# Fitting a nanobody to an acidic, partly oily surface

Glutamates are costly to take out of water, while hydrophobic side chains favor being covered. One site on the YhbY family RNA-binding protein from Thermosphaera aggregans sets the two side by side, across helices and loops, so a binder must accommodate both.

The target, possibly one domain of the protein: MDEEVRGEDFRERLKERRRGKVDIRIGKKGVTESLLEEVRRRLEKQGVVKVKVLKSARAEPGFNREEFAEEVARAVGGVLREVKGYTFIIVKKDR

The starting nanobody: QVQLVESGGGLVQPGRSLRLSCAASGYGTSDYGKAWYRQAPGKQRELVASISSSGSTNYADSVKGRFTISRDNGKNTVYLQMNSLKPEDTAVYYCNVHYFAYWGQGTQVTVSS

The two are predicted to dock like this:
Amino acid sequence: MDEEVRGEDFRERLKERRRGKVDIRIGKKGVTESLLEEVRRRLEKQGVVKVKVLKSARAEPGFNREEFAEEVARAVGGVLREVKGYTFIIVKKDR
Amino acid sequence: QVQLVESGGGLVQPGRSLRLSCAASGYGTSDYGKAWYRQAPGKQRELVASISSSGSTNYADSVKGRFTISRDNGKNTVYLQMNSLKPEDTAVYYCNVHYFAYWGQGTQVTVSS
């Protein structure tokens, strides 16, 4: 029962992010330690976090959105669930 | 806290080689991608070479075939081997945890006849 309720809560939170809810925006300061800590905190609390990469964080020629998302997901110990445009969703590892 | 310390810069003649080192410390940094950037006087900082967490490398066109990025995860160190140096390679070279806001203080490379 407790696992089933948590699974439904997770699915609803994921659905909200797929509909457009953004938790964290990465701007000109880039990916700082405080940003990574915030991603970790949200991931622990809610099991899912959606991140948007603003233009000021992706101006470098040849910016690789998929590699960026993979590097962030790895840094916070999460699993990259999807990359869509300049947004991505990370979920908590199942343990 | 993340620290990046570059070394190996100096003054060299055109055609010579230098090897830059970047020692990283701090939680989890051995798993992160790394990059070398450079900034010449009056110019914007530019990506020179990067190596991803999976080992994939990328190079600026101006250095392809001359520079090689490599890493030793056991020592948490990233290298930039710079061969066939040219005056236009003169710059301050910075180590970076790629895509992230972790930067070293930089090391000067001057290529002059």
């Amino acid at each position: 029962m407790d696992e089933e309720v948590r699974g439904e809560d997770f699915r609803e939170r994921l659905k909200e992010r797929r509909r457009g809810k953004v938790d964290i925006r990465i701007g000109k300061k880039g990916v700082t330690e405080s940003l990574l800590e915030e991603v970790r905190r949200r991931l622990e609390k809610q099991g899912v976090v959606k991140v948007k990469v603003l233009k000021s964080a992706r101006a470098e020629p040849g910016f690789n959105r998929e590699e960026f998302a993979e590097e962030v997901a790895r840094a916070v110990g999460g699993v990259l669930r999807e990359v869509k445009g300049y947004t991505f969703i990370i979920v908590k590892k199942d343990r | 806290q993340v620290q990046l310390v570059e070394s190996g810069g100096g003054l060299v003649q055109p055609g010579r080689s230098l090897r830059l080192s970047c020692a990283a410390s701090g939680y989890g940094t051995s798993d992160y991608g790394k990059a070398w950037y450079r900034q010449a006087p009056g110019k914007q900082r530019e990506l020179v070479a990067s190596i991803s967490s999976s080992g994939s490398t990328n190079y600026a066109d101006s250095v392809k075939g001359r520079f090689t990025i490599s890493r030793d995860n056991g020592k948490n160190t990233v290298y930039l081997q710079m061969n066939s140096l040219k005056p236009e390679d003169t710059a301050v070279y910075y180590c970076n945890v790629h895509y992230f806001a972790y930067w070293g203080q930089g090391t000067q490379v001057t290529v002059s006849s």

Every structure and binding effect here is computed, not measured. Numbering runs sequentially along each chain, with no antibody scheme, and mutations are always in the binder.

## Trial 1

With G to A at position 33 and A to D at position 101, is the nanobody predicted to bind more tightly than the starting design? Yes, more tightly, and this becomes the current lead.

In CDR1, A33 forms a backbone hydrogen bond to target E71, which glycine only grazed. In CDR3, D101 keeps alanine's backbone bond to target V31 and its contact with T32. Binder Y32 gains contacts while S53 switches partners, so the credit is hard to assign.

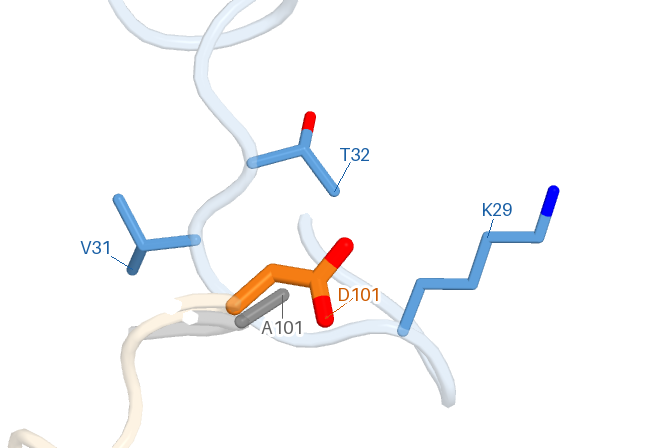
A to D at position 101 near target K29, V31 and T32, with the old side chain gray, the new one orange and target residues blue. In every panel, a dashed line is a polar contact in that particular model; the discussion ignores those that don't recur across predictions.

## Trial 2

Do G to I at position 28, A to G at 33, H to Y at 98 and D to N at 101 weaken predicted binding? Yes, it is weaker, and the current lead stays.

Binder positions 33 and 98 lose their hydrogen bonds to target E71 and E60, respectively. N101 adds one to the backbone of target K29, apparently too little compensation. Position 28 makes no lasting contact either way.

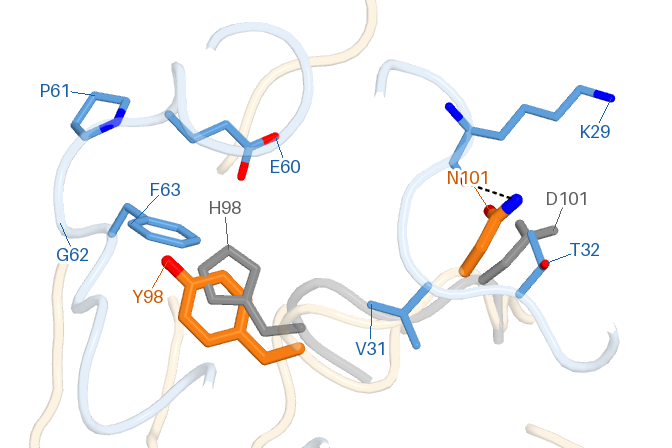
D to N at position 101 and H to Y at 98, near target K29, V31 and E60.

## Trial 3

If the current lead acquires A to N at position 33 and Y to R at 102, which way does modelled binding move? Sharply downward, so both are dropped.

N33 rests against target E71 without alanine's backbone bond. R102 turns a hydrogen bond with target E33 into a salt bridge, but also approaches target R40, whose positive charge may offset the benefit.

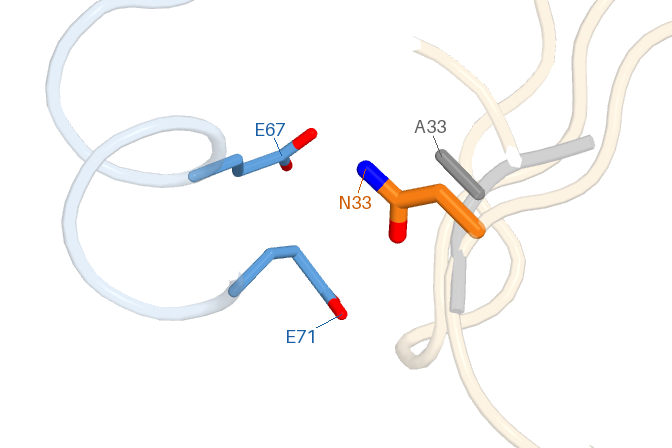
A to N at position 33, near target E67 and E71.

## Trial 4

Are G to D at position 28 and H to R at 98 predicted to tighten binding? Yes, and the variant becomes the current lead.

R98 exchanges histidine's hydrogen bond to target E60 for one to the backbone of P61. A long, positive side chain plausibly suits this acidic loop. D28 makes no stable contact, though its contribution cannot be separated out.

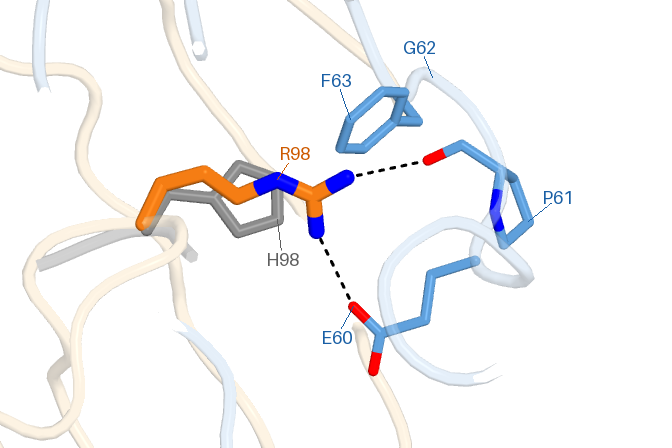
H to R at position 98, beside target E60, P61, G62 and F63.

## Trial 5

Is a variant with Y to F at position 32 and Y to R at 99 expected to bind less well? Yes, far less well, and it is discarded.

No reliable binding arrangement emerges. Binder Y32 lay against target E71 and R74, while Y99 nestled against target F63 and F68 and hydrogen-bonded to N64 and E67. Losing that ring is the likelier problem, as phenylalanine at 32 is a modest change.

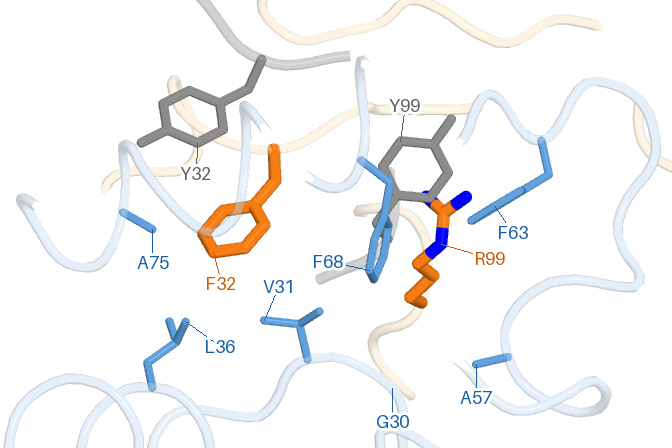
Y to R at position 99 and Y to F at 32, with target V31, F63, F68 and A75.

## Trial 6

Where does predicted binding go with T to S at position 29, D to G at 31, Y to N at 32 and A to G at 33? Upward, and all four enter the current lead.

G31 keeps the backbone bond to target R74, N32 and G33 only brush the surface, and position 29 stays clear. Binder Y27 now meets target A75, while S53 and S54 in CDR2 hydrogen-bond to target E71 and E67. A slimmer CDR1 may let these neighbors settle in, although framework contacts with target E60 disappear.

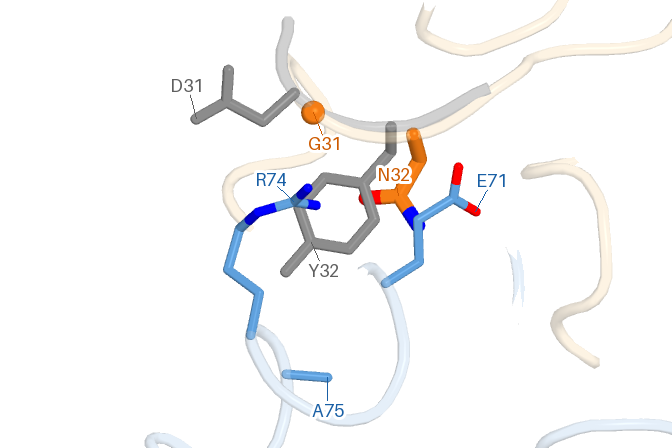
Y to N at position 32 and D to G at 31, near target E71, R74 and A75.

## Trial 7

Do Y to E at position 27, N to D at 58, R to K at 98 and Y to F at 99 give tighter computed binding? No, much looser, and none is kept.

E27 loses the contact with target A75, while position 58 remains peripheral. K98 pairs with target E67, abandoning arginine's links to E60 and G62. F99 still lies against target F63 and F68, but lacks the hydroxyl and the bond to N64. Preserving charge or ring shape may not be enough.

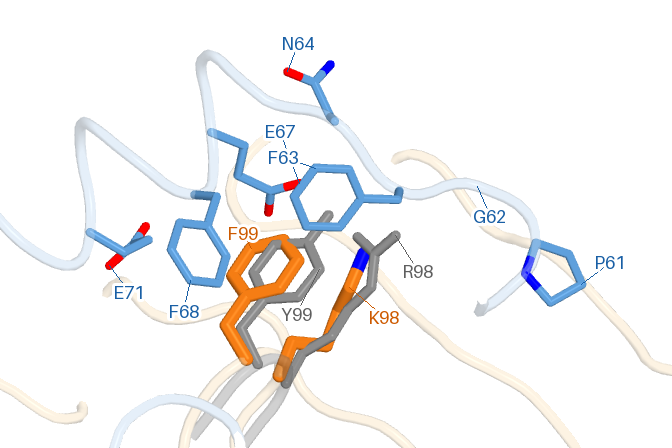
Y to F at position 99 and R to K at 98, near target G62, F63, N64 and E67.

## Trial 8

Do S to K at position 54 and D to G at 101 weaken predicted binding? Yes, greatly, so the current lead stands.

Despite its opposite charge, K54 hardly reaches target E67, which serine hydrogen-bonded. G101 retains the backbone bond to target V31 but has no side chain to lean on T32, and may make the loop floppier.

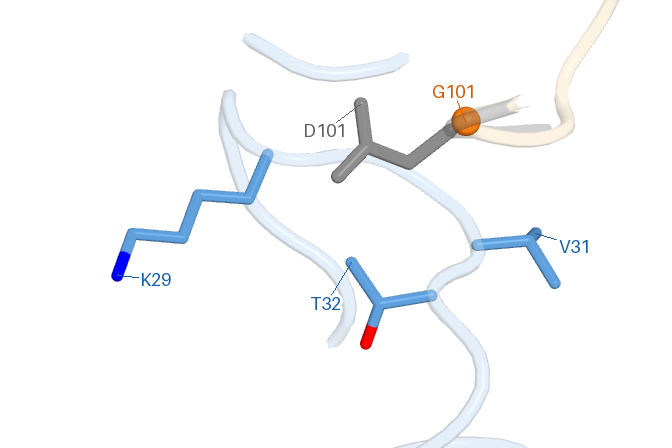
D to G at position 101, near target K29, V31 and T32.

## Trial 9

Suppose the current lead takes G to Y at position 31, N to G at 32, S to A at 52 and R to W at 98: how does modelled binding respond? It falls steeply, and the set is dropped.

W98 forfeits the salt bridge to target E60 and the bond to G62. Y31 leans on target R74 but loses its backbone bond. G32 remains marginal, and A52 gains contact with target E67. The added packing seems a poor substitute for the polar links.

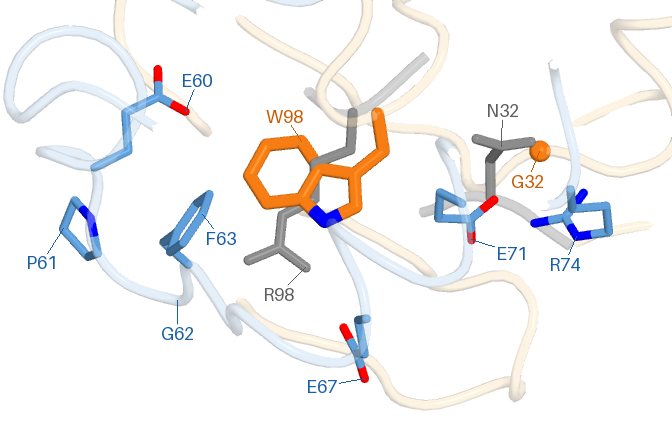
R to W at position 98 and N to G at 32, with target E60, G62, E71 and R74.

## Trial 10

Are N to K at position 32 and S to R at 52 expected to tighten binding? No, they loosen it greatly, and neither stays.

K32 forms a salt bridge with target E71 but sits near the like-charged R74. R52 goes beyond serine's light touch on target E67 to bond with the G62 backbone. Meanwhile binder S53 and S54 lose their bonds to target E71 and E67, possibly displaced by the longer side chains.

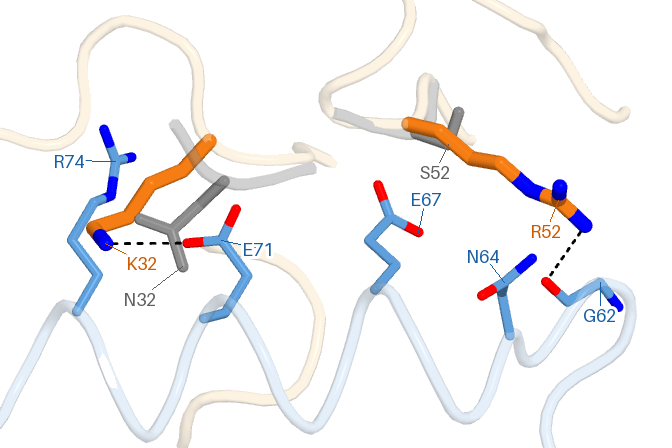
S to R at position 52 and N to K at 32, near target G62, E67, E71 and R74.

## Trial 11

With G to D at position 31 and N to D at 32, is binding predicted to suffer? Yes, severely, and the current lead is unchanged.

D32 mirrors lysine, pairing with target R74 while crowding the like-charged E71. Either charge at this position apparently meets an unfriendly neighbor. D31 also loses the backbone bond to target R74, although earlier leads made it with aspartate.

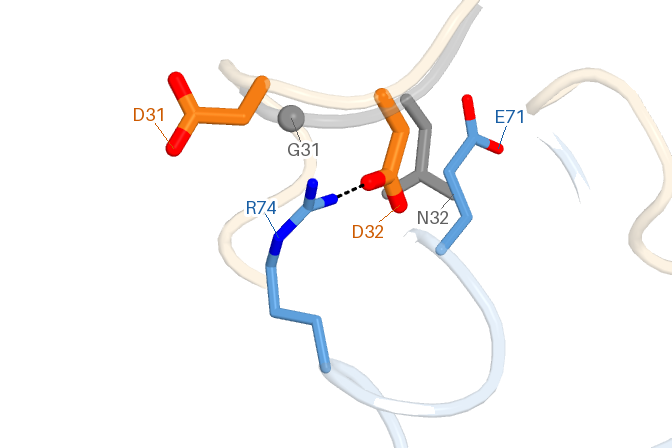
N to D at position 32 and G to D at 31, beside target E71 and R74.

## Trial 12

Which way do S to Q at position 53, S to K at 54, Y to S at 99 and Y to G at 102 move computed binding? Far downward, so all are rejected.

The complex cannot be modelled with confidence. The mutations remove the serines that bonded to target E71 and E67, the ring against target F63 and F68, and a light contact with target E33 and L36. No one loss can be singled out.

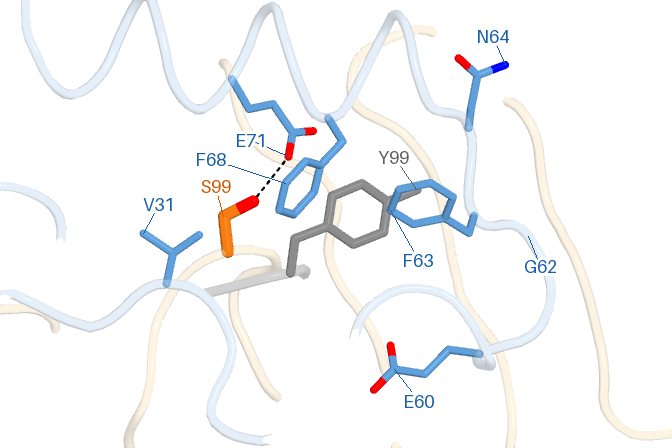
Y to S at position 99, near target V31, F63, N64 and F68.

## Trial 13

Do Y to L at position 27 and F to V at 100 improve predicted binding? No, it is much weaker, and both are dropped.

Binder F100 spanned target V31, L36, E71 and A75, whereas valine reaches only V31. L27 also loses touch with target A75. Both replacements are hydrophobic, but probably too small to cover this patch.

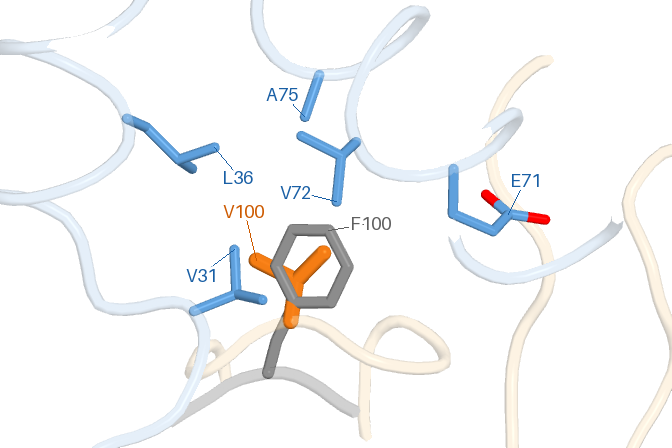
F to V at position 100, among target V31, L36, E71, V72 and A75.

## Trial 14

Is a variant with N to W at position 32 and F to M at 100 expected to bind less well? Yes, far less well, and the current lead holds.

The binder shifts. W32 takes over the patch that F100 occupied, while M100 touches only target V31 and T32. Binder Y27, S54 and R98 all lose contacts, suggesting that filling the patch from CDR1 unsettles the rest of the interface.

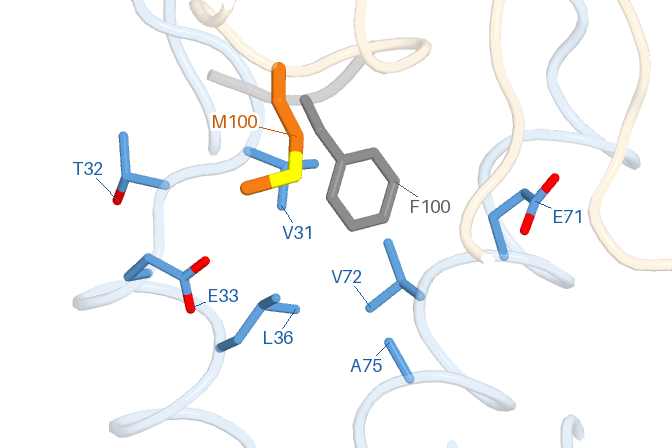
F to M at position 100, near target V31, T32, L36 and A75.

## Trial 15

If the current lead gains S to G at position 52 and Y to R at 99, where does predicted binding head? Steeply down, so neither is retained.

R99 stays against target F63 and F68 and forms salt bridges with E60 and E67, but loses the bond to N64. Binder R98 loses its own bridge to E60, so the arginines may compete. G52 drops a faint contact with target E67.

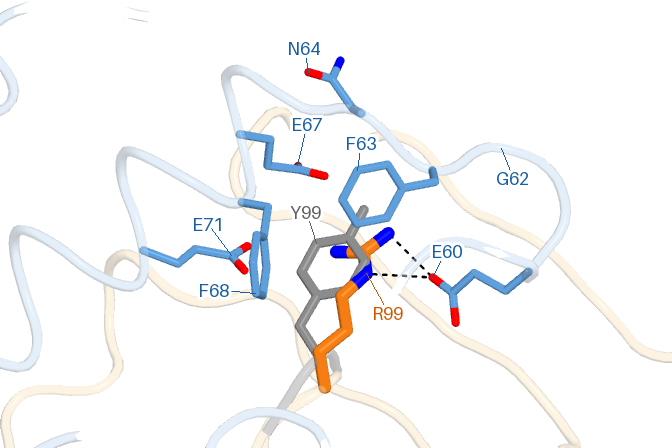
Y to R at position 99, near target E60, F63, E67 and F68.

## Trial 16

Do G to Y at position 31, N to F at 58, F to K at 100 and Y to R at 102 tighten modelled binding? No, it is far weaker, and the variant is discarded.

No dependable pose is found. Lysine would bring a charge to the oily patch around target V31 and L36, a plausible cause. But position 31 held a backbone bond to target R74, and even the peripheral positions 58 and 102 could contribute.

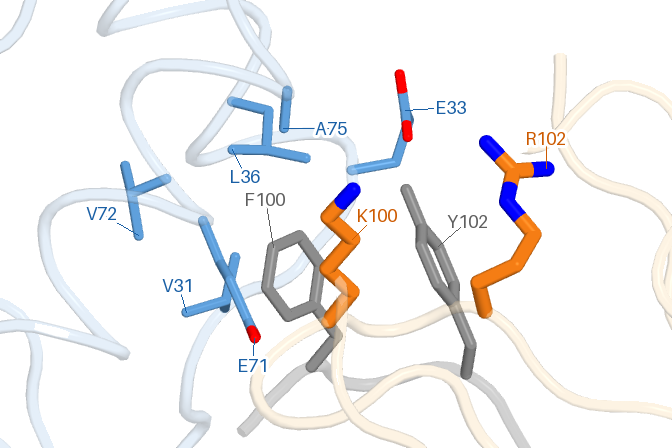
F to K at position 100 and Y to R at 102, near target V31, E33 and L36.

## Trial 17

Do N to D at position 32 and F to L at 100 weaken predicted binding? Yes, by a wide margin, and the current lead remains.

L100 touches target V31 and V72 but gives up L36, E71 and A75, apparently lacking the ring's breadth. D32 again pairs with target R74 while sitting close to E71, and the serine bonds from CDR2 are lost.

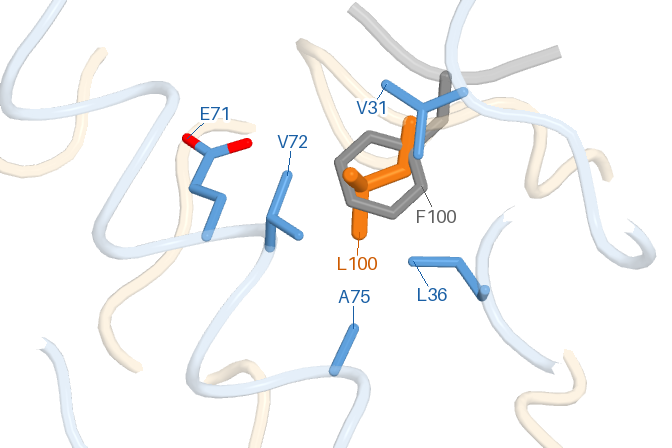
F to L at position 100, among target V31, L36, E71, V72 and A75.

## What this target wants

The best design comes from trial 6, carries mutations from trials 1 and 4 as well, and is predicted to bind far better than the start.

Its sequence: QVQLVESGGGLVQPGRSLRLSCAASGYDSSGNGKAWYRQAPGKQRELVASISSSGSTNYADSVKGRFTISRDNGKNTVYLQMNSLKPEDTAVYYCNVRYFDYWGQGTQVTVSS

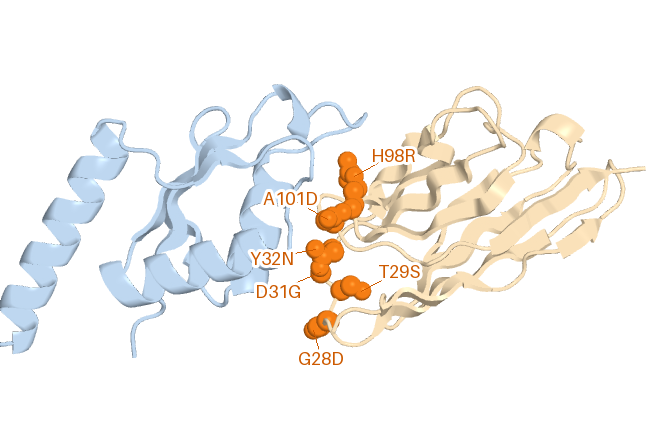
The final complex, with the target pale blue, the binder pale orange and side chains that differ from the start as orange spheres.

Every trial combines mutations, so preferences at single positions are inferences. The predictions favor an interface centered on CDR3. Binder F100 spreads a broad ring over target V31, L36, E71 and A75. Y99 sets its ring against target F63 and F68 and hydrogen-bonds to N64. R98 reaches target E60 and the G62 backbone, while D101 leans on target T32. The backbones of binder positions 99 and 101 both bond to target V31.

Around this core, the predictions favor small serines at 53 and 54 for target E71 and E67, an aromatic Y27 against target A75, and a compact CDR1 with G31 bonded to target R74 and a neutral N32. They disfavor replacing either ring at 99 or 100, putting a charge at 32 between target E71 and R74, and adding long positive side chains simply because glutamates lie nearby.